The target is ClpS, the ATP-dependent Clp protease adapter protein from Bradyrhizobium: MSHGIAKGADVETESGEAPPYLELVLLNDPYTPAEFVTFVLEQVFRMSRERATAIMFSTHSRRRGSCGIFPRSEALAFRDKIQSLAASRRHPLRCALLPASDAPAQHRPSPN

The starting design is a 92-residue minibinder: VFNFKNAGNMSLAELREEQEEVEEEAQDLIDKIEYLKREIAAAEAEREAGGDNEEELEEYEREKEEYSAELEEYLKEFLELLSLIEEKKAAQ

The predicted pose of the binder on its target:
Amino acid sequence: MSHGIAKGADVETESGEAPPYLELVLLNDPYTPAEFVTFVLEQVFRMSRERATAIMFSTHSRRRGSCGIFPRSEALAFRDKIQSLAASRRHPLRCALLPASDAPAQHRPSPN
Amino acid sequence: VFNFKNAGNMSLAELREEQEEVEEEAQDLIDKIEYLKREIAAAEAEREAGGDNEEELEEYEREKEEYSAELEEYLKEFLELLSLIEEKKAAQ
């Protein structure tokens, strides 16, 4: 029964097709320190401290904070990295992957 | 700075309002820092092209550092308000 990849299977559309883009959202919990949330965002996404702080505010004040919309494979990798980092520090921080309607402002792959 | 002397008498609604104000102030600082980062990048590009703008760069960097320190103070207030809000919710 293993699809091999953790939460990726939980984000499929009703038709069973894997969405090409996913929104990665951090979920609030009462135990993860706010400082750890900003650290994770800076470390995993290479965000500026300012951007990470804004997302941390949203996570705590509005119960969730969007990290952005990414190609599916990147979103899964980011989620795995976040969960691994949180587990290594014994924090219960979780994220969800939501279907996205459109890609963010044109993702620029290598031109070749 | 948030006055914690009166925090025990504040309702959840009042604490949430204070937290929103602190977040708004912090967001204004974030916007200023992001603006300064763009100005610094532009000034660095001009210097690479032969411009003489060292004083401008130093001032932008100083302002950015000052706003960053101020942002850290609002973050401390935000975290304290969050803790108070959670305590009051648990008591209800």
């Amino acid at each position: 029964m293993s699809h091999g990849i953790a939460k990726g299977a939980d984000v499929e559309t009703e038709s069973g097709e894997a969405p090409p883009y996913l929104e990665l959202v951090l979920l609030n919990d009462p135990y993860t320190p706010a400082e750890f949330v900003t650290f994770v965002l800076e470390q995993v996404f290479r965000m500026s401290r300012e951007r990470a702080t804004a997302i941390m505010f949203s996570t705590h004040s509005r119960r969730r904070g969007s990290c952005g919309i990414f190609p599916r494979s990147e979103a899964l990798a980011f989620r795995d990295k976040i969960q691994s980092l949180a587990a290594s520090r014994r924090h219960p921080l979780r994220c969800a992957l939501l279907p996205a309607s459109d890609a963010p402002a044109q993702h620029r792959p290598s031109p070749n | 700075v948030f006055n914690f002397k009166n925090a025990g008498n504040m309702s959840l609604a009042e604490l949430r309002e204070e937290q929103e104000e602190v977040e708004e102030e912090a967001q204004d600082l974030i916007d200023k820092i992001e603006y300064l980062k763009r100005e610094i990048a532009a000034a660095e590009a001009e210097r690479e092209a032969g411009g003489d703008n060292e004083e401008e760069l130093e001032e932008y960097e100083r302002e950015k550092e000052e706003y960053s320190a101020e942002l850290e103070e609002y973050l401390k207030e935000f975290l304290e308000l969050l803790s108070l809000i959670e305590e009051k919710k648990a008591a209800q």

The site is mostly helical. It runs from the target's charged Arg49 and Glu50, across Thr53, Ala54, Met56 and Phe57, to His60 and Ser61, and the binder meets it with its second and third helices. All structures and outcomes here are computed, and none has been tested by experiment. Each step makes substitutions in the parent, meaning the best binder so far.

Step 1. How would Phe78 to Leu change the binder's engagement with the target?

Result: It greatly weakens predicted engagement. In the parent, Phe78 on the third helix rests against the target's Met56, Phe57 and His60. With leucine, the binder cannot be placed reliably, which suggests that this patch needs a broader side chain. Phe78 stays.

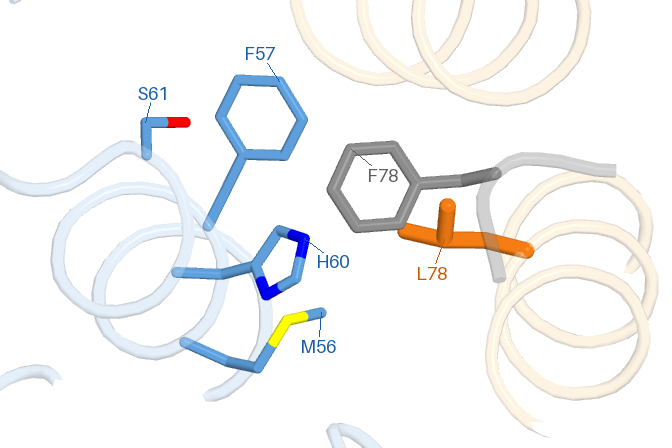
Phe78 to Leu, with the old side chain in gray, the new one in orange, and target Met56, Phe57, His60 and Ser61 in blue. Dashes in these pictures mark polar contacts in a single prediction; the text counts only contacts that most of the models share.

Step 2. Say we put Ala26 to Ile and Glu34 to Asn into the binder. Gain, loss or no real change?

Result: A large predicted loss. On the parent's second helix, Ala26 touches target Phe57, and Glu34 lies against the like-charged target Glu50. The variant has no dependable pose and is dropped. Isoleucine may crowd the target's ring, but the two effects cannot be separated.

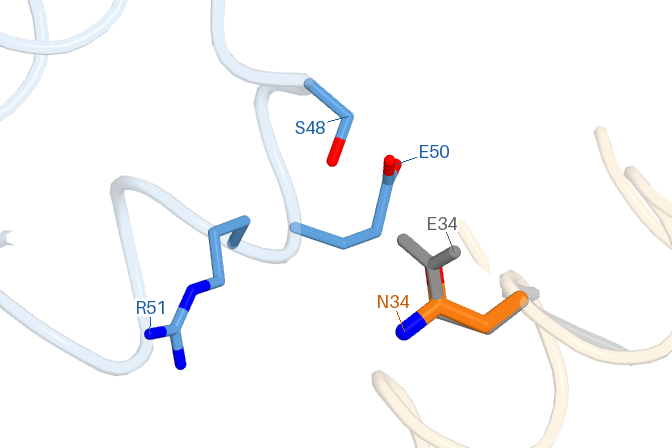
Glu34 to Asn, overlaid on the parent's pose, near target Ser48, Glu50 and Arg51.

Step 3. Is Leu75 to Phe with Phe78 to Met favourable or unfavourable?

Result: Unfavourable for predicted binding. The parent's Leu75, on the third helix, meets target Thr53 and Phe57, next to the patch that Phe78 covers. The variant's placement is too uncertain to show which substitution costs more, and neither is kept.

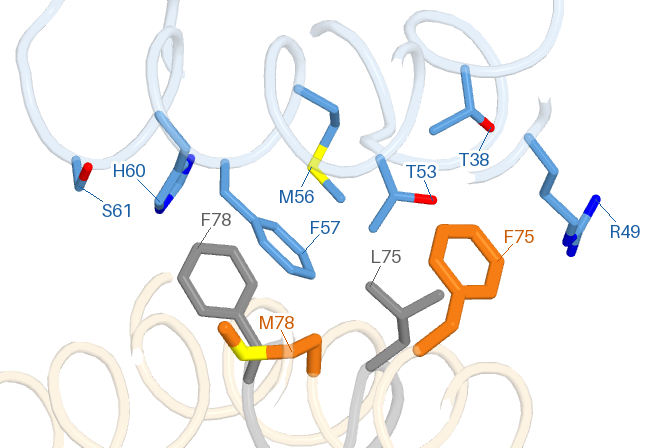
Leu75 to Phe and Phe78 to Met, with target residues including Thr53, Met56, Phe57 and His60.

Step 4. Is Glu34 to Leu with Leu75 to Phe bad news for binding?

Result: No, good news: predicted binding rises. Leu34 still lies against target Glu50 but carries no charge, which plausibly relieves repulsion. Phe75 trades target Thr53 and Phe57 for Glu35, Thr38, Arg49 and Met56, and the binder's Leu71 now reaches target Glu50. Neither substitution can take sole credit, and both enter the new parent.

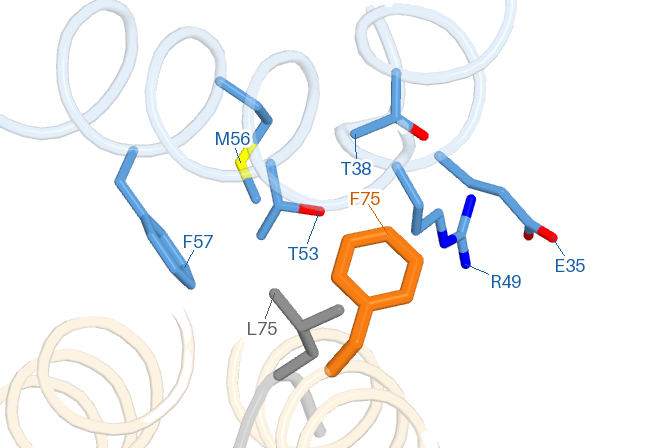
Leu75 to Phe among target Glu35, Thr38, Arg49, Thr53, Met56 and Phe57.

Step 5. How would Ile33 to Asn with Leu79 to Lys change engagement?

Result: It sharply weakens modelled engagement. Ile33 on the second helix leans on target Glu50, and Leu79 on the third leans on target Glu35. Although lysine might seem to suit an acidic neighbour, no convincing pose emerges. Nonpolar contact with the glutamates' carbon atoms may matter more. The parent stands.

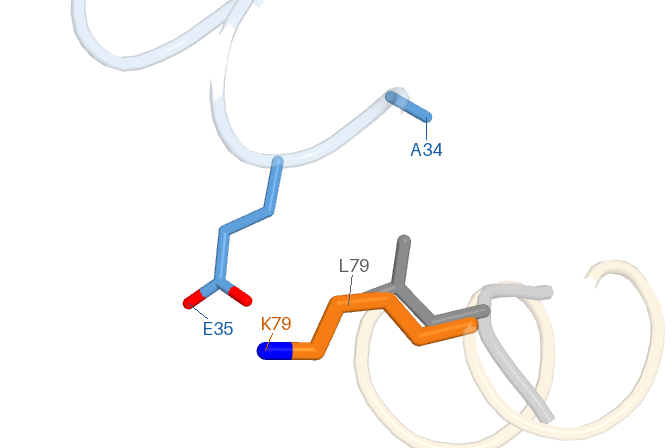
Leu79 to Lys, overlaid on the parent's pose, beside target Ala34 and Glu35.

Step 6. Suppose we introduce Leu71 to Phe and Phe78 to Trp. Gain, loss or no real change?

Result: A predicted gain. Position 71, on the third helix, shifts its contact from target Glu50 to Thr53. Trp78 keeps target Met56, Phe57 and His60 and extends to Ala34. Meanwhile the binder's Phe75 leaves target Thr38 and picks up Thr53 and Phe57. The larger rings probably cover the site more fully, and both are carried forward.

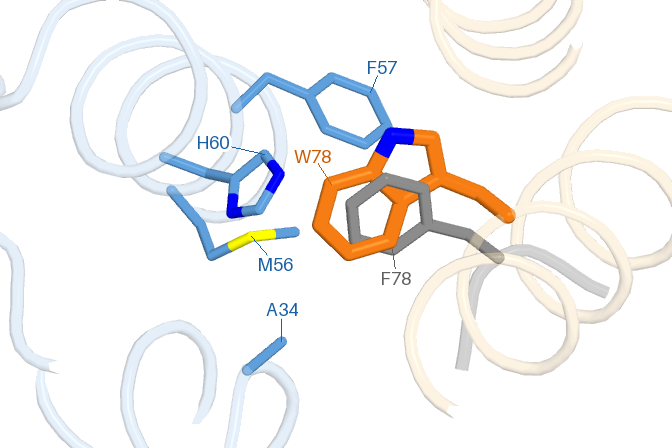
Phe78 to Trp beside target Ala34, Met56, Phe57 and His60.

Step 7. Is Ile33 to His with Leu79 to Arg favourable or unfavourable?

Result: Strongly unfavourable in the prediction. Polar side chains again replace the nonpolar ones facing target Glu50 and Glu35, and again the binder has no reliable placement. This fits a preference for nonpolar packing at one or both positions. The pair is discarded.

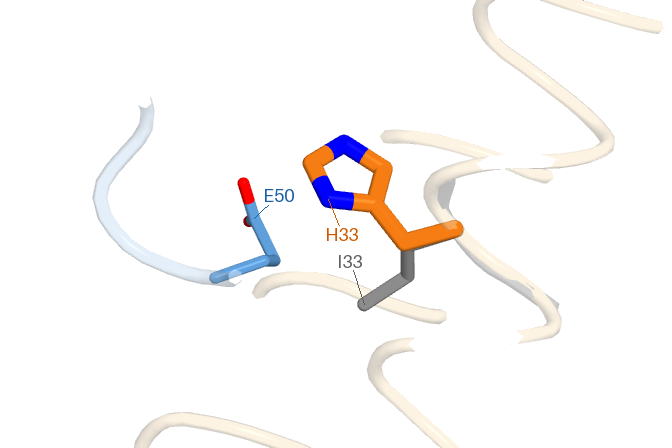
Ile33 to His, overlaid on the parent's pose, beside target Glu50.

Step 8. Is Glu23 to Phe with Ile33 to Tyr bad news?

Result: Yes, predicted binding suffers badly. The parent's Glu23, on the second helix, lies against target Phe57 and hydrogen-bonds to target Ser61. The variant docks differently, with Phe23 on target Thr53 and Tyr33 lacking any consistent partner. Either bulky ring could be responsible, and neither is retained.

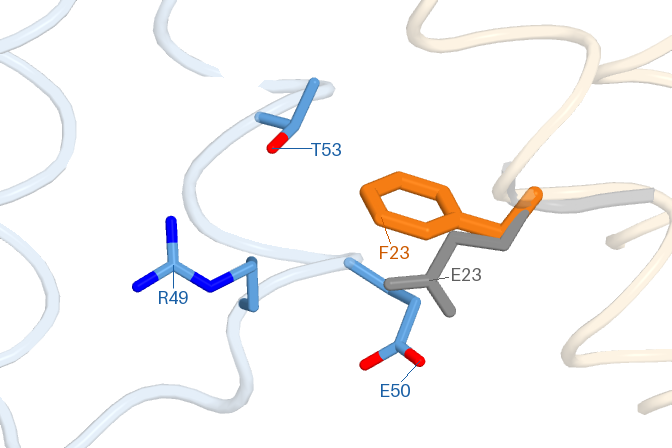
Glu23 to Phe near target Arg49, Glu50 and Thr53, with the parent overlaid on the new pose.

Step 9. How would Glu23 to Phe alone change engagement?

Result: It greatly weakens predicted engagement. No trustworthy pose remains, so this substitution is damaging even without Tyr33. A likely reason is that phenylalanine's ring cannot replace the hydrogen bond to target Ser61. Glu23 stays.

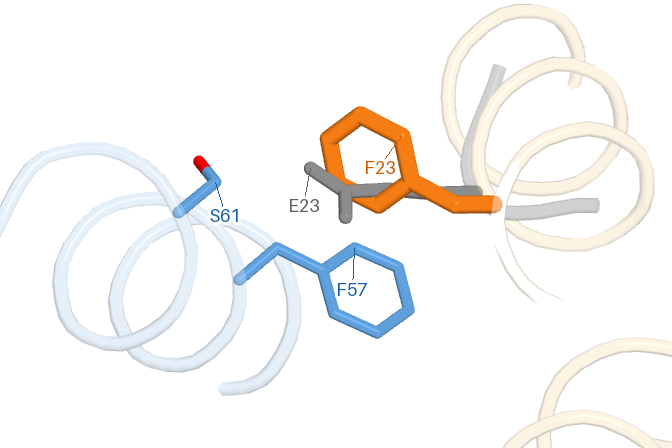
Glu23 to Phe beside target Phe57 and Ser61.

Step 10. Say we build in Phe71 to Tyr and Trp78 to Gln. Gain, loss or no real change?

Result: A large computed loss. Tyrosine adds a hydroxyl to the ring facing target Thr53, while glutamine puts a slim polar chain where tryptophan spans a largely nonpolar patch. Either could be costly, and the pose is too uncertain to tell. The parent is unchanged.

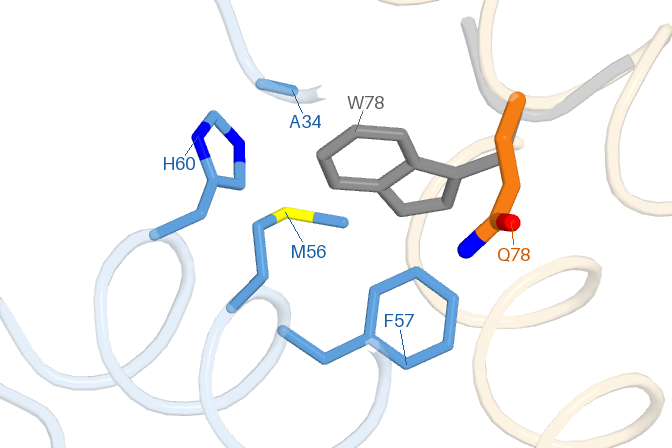
Trp78 to Gln, overlaid on the parent's pose, with target Ala34, Met56, Phe57 and His60.

Step 11. Is Gln19 to Tyr with Phe75 to His favourable or unfavourable?

Result: Very unfavourable for modelled binding. Position 19, on the second helix, only grazes target His60 with either residue. His75 keeps target Thr53 and hydrogen-bonds to Arg49, but gives up Met56 and Phe57. The new bond apparently does not repay the lost nonpolar contact, and the variant is set aside.

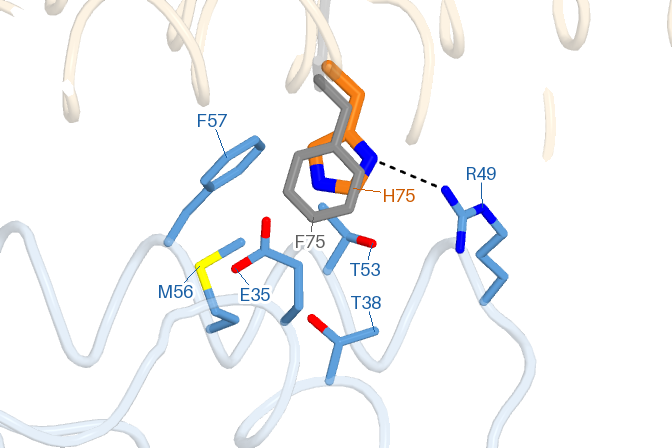
Phe75 to His, with target residues including Arg49, Thr53, Met56 and Phe57.

Step 12. Is Ile33 to Val with Leu79 to Phe bad news?

Result: Yes, predicted binding suffers. Val33 still meets target Glu50, and Phe79 adds target Ala34 and Met56 to its Glu35 contact, while the binder's Gln27 slips off target Phe57. These contacts do not clearly explain the decline. The parent stands.

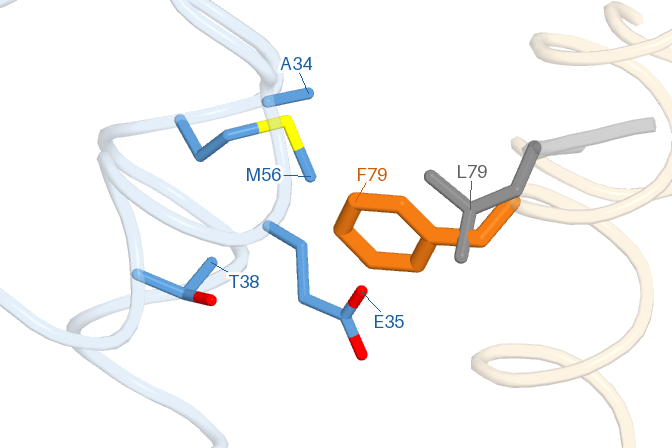
Leu79 to Phe among target Ala34, Glu35, Thr38 and Met56.

Step 13. How would Trp78 to Ile change engagement?

Result: It weakens computed engagement by a wide margin. Ile78 holds target Phe57 but loses Ala34, Met56 and His60. The binder's Phe71 and Phe75 find extra contacts, yet on the second helix Glu23, Gln27 and Leu34 let go of target Ser61, Phe57 and Glu50, respectively. Tryptophan seems to help seat both helices, and it stays.

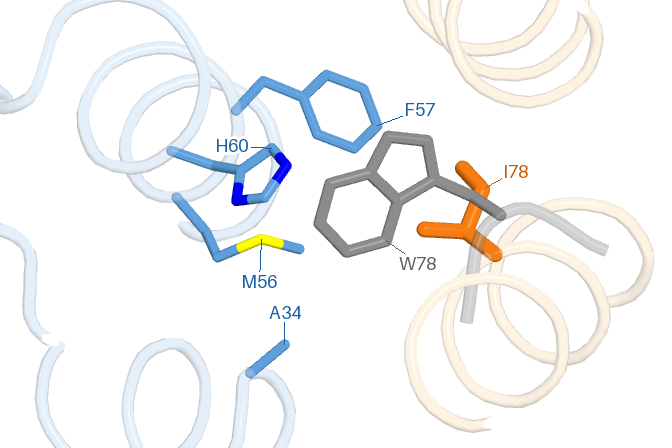
Trp78 to Ile beside target Ala34, Met56, Phe57 and His60.

Step 14. Suppose we combine Ile33 to Lys and Trp78 to Tyr. Gain, loss or no real change?

Result: A large predicted loss. In principle, lysine could pair with target Glu50 and tyrosine could keep a ring against target Phe57 and His60. However, no credible pose appears, so the cause remains unresolved. Both are dropped.

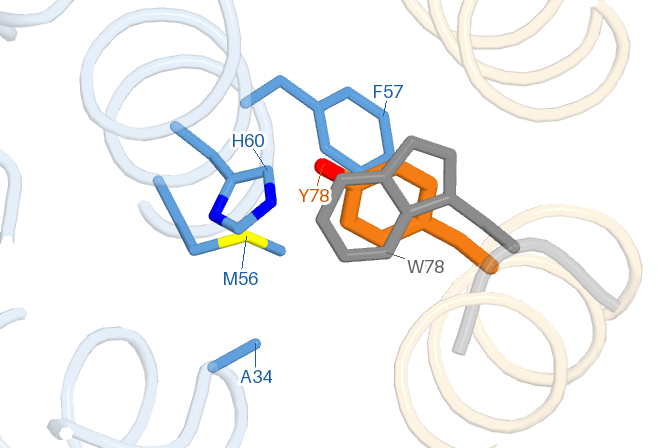
Trp78 to Tyr beside target Ala34, Met56, Phe57 and His60.

Step 15. Is Gln19 to Asp with Trp78 to Ile favourable or unfavourable?

Result: Unfavourable for predicted binding. Ile78 again retains only target Phe57, and the same second-helix contacts disappear. The setback is milder than with Ile78 alone, hinting that Asp19 compensates, though its faint contact with target His60 does not explain how. The parent is kept.

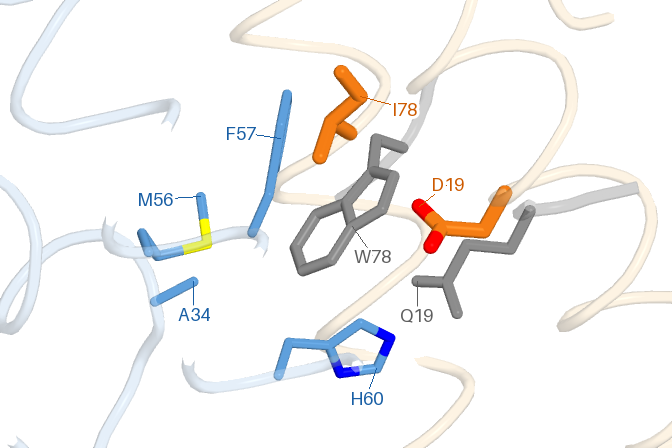
Trp78 to Ile and Gln19 to Asp, with target Ala34, Met56, Phe57 and His60.

Step 16. Is Ile33 to Val with Ser68 to Lys bad news?

Result: Yes, modelled binding suffers heavily. Val33 stays on target Glu50, which Lys68 on the third helix merely brushes, as serine does. The binder's Ile30 loses target Thr53, while target Arg49 loses its salt bridge to binder Glu72 and its contact with binder Phe75. The damage appears indirect, and the pair is discarded.

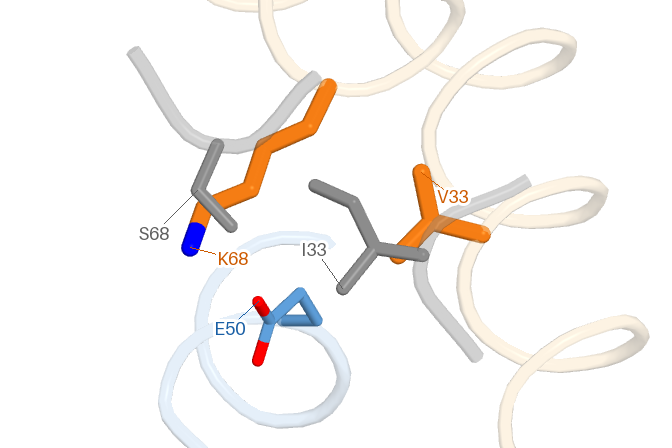
Ile33 to Val and Ser68 to Lys near target Glu50.

Step 17. How would Phe75 to Leu change engagement?

Result: It strengthens predicted engagement. Restoring the original leucine keeps target Thr53 and Phe57 but gives up Arg49 and Met56, and the binder's Gln27 eases off target Phe57. The contacts alone do not explain the gain. Leucine may simply fit better between the binder's Phe71 and Trp78. This variant becomes the parent.

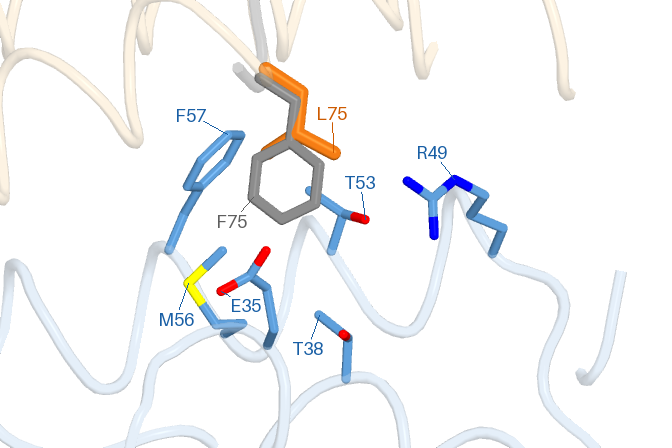
Phe75 to Leu, with target residues including Arg49, Thr53, Met56 and Phe57.

Step 18. Say we introduce Gln27 to His and Lys37 to Ser. Gain, loss or no real change?

Result: A large predicted loss. Where Gln27 only skims target Ala54 and Phe57, His27 settles on Phe57 and hydrogen-bonds to target Ser61, which loses its bond to binder Glu23. Farther along the second helix, Ser37 cannot make lysine's salt bridge to target Glu50. Either disruption could be responsible, and the parent stands.

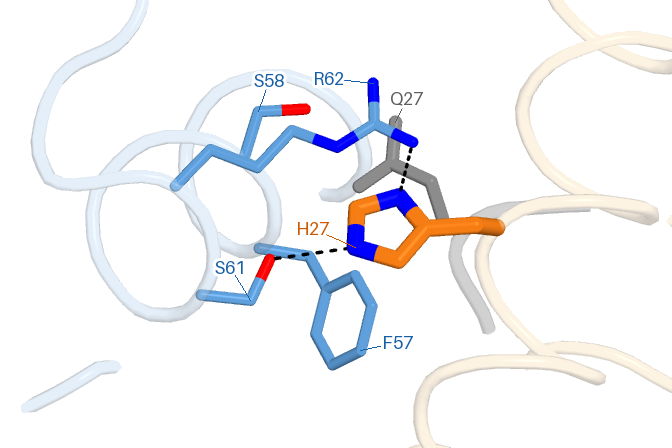
Gln27 to His near target Phe57, Ser58, Ser61 and Arg62, with the parent overlaid on the new pose.

Step 19. Is Glu23 to Thr with Leu75 to Glu favourable or unfavourable?

Result: Strongly unfavourable for computed binding. Thr23 keeps target Phe57 but lacks the bond to Ser61. Glu75 gains a salt bridge to target Arg49 and a hydrogen bond to Thr53 while leaving Phe57, and target Glu50 exchanges binder Leu34 for Phe71. Partly burying a charge may cost more than the new bonds return, though Thr23 could also contribute. Neither is kept.

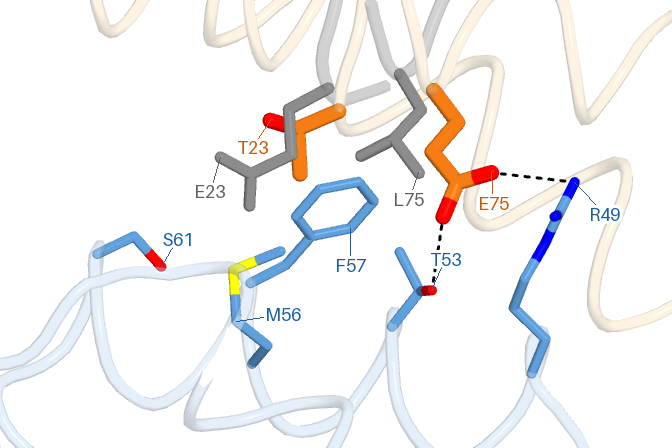
Leu75 to Glu and Glu23 to Thr, with target Arg49, Thr53, Met56, Phe57 and Ser61.

The best design overall comes from step 17 and differs from the start by Glu34 to Leu, Leu71 to Phe and Phe78 to Trp. It is predicted to be far better than the starting design, with a confidently modelled interface.

Its sequence is: VFNFKNAGNMSLAELREEQEEVEEEAQDLIDKILYLKREIAAAEAEREAGGDNEEELEEYEREKEEYSAEFEEYLKEWLELLSLIEEKKAAQ

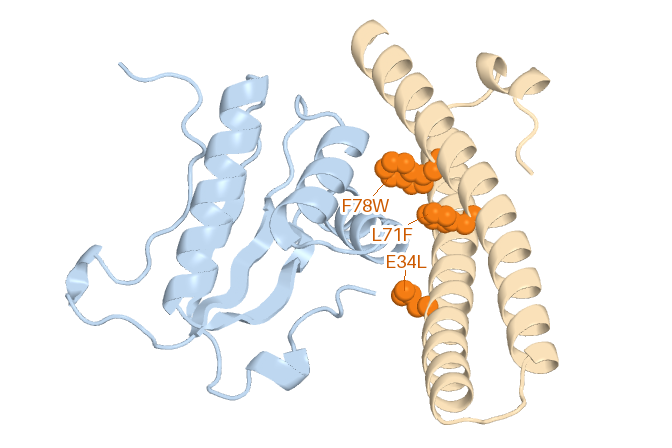
The final complex, with the target in pale blue, the binder in pale orange and the side chains that differ from the start as orange spheres.

The predictions favour a binder that covers the target's Thr53, Met56 and Phe57 with well-fitted nonpolar side chains. On the third helix, that means a broad ring at 78, with tryptophan in the best design, and leucine at 75 when Phe71 and Trp78 flank it. On the second helix, Ala26 and Ile30 complete the cover. Nonpolar residues also appear to suit the acidic edges, with Ile33 and Leu34 on target Glu50 and Leu79 on target Glu35, although this evidence, like that for Phe71, comes from paired substitutions.

Around this core, the favoured design keeps its polar links: binder Glu23 to target Ser61, binder Lys37 to target Glu50, and binder Glu72 to target Arg49. The predictions argue against smaller aliphatic residues at 78, phenylalanine at 23, and combinations that put polar or charged side chains at 33, 75 or 79, even when these offer a new hydrogen bond or salt bridge.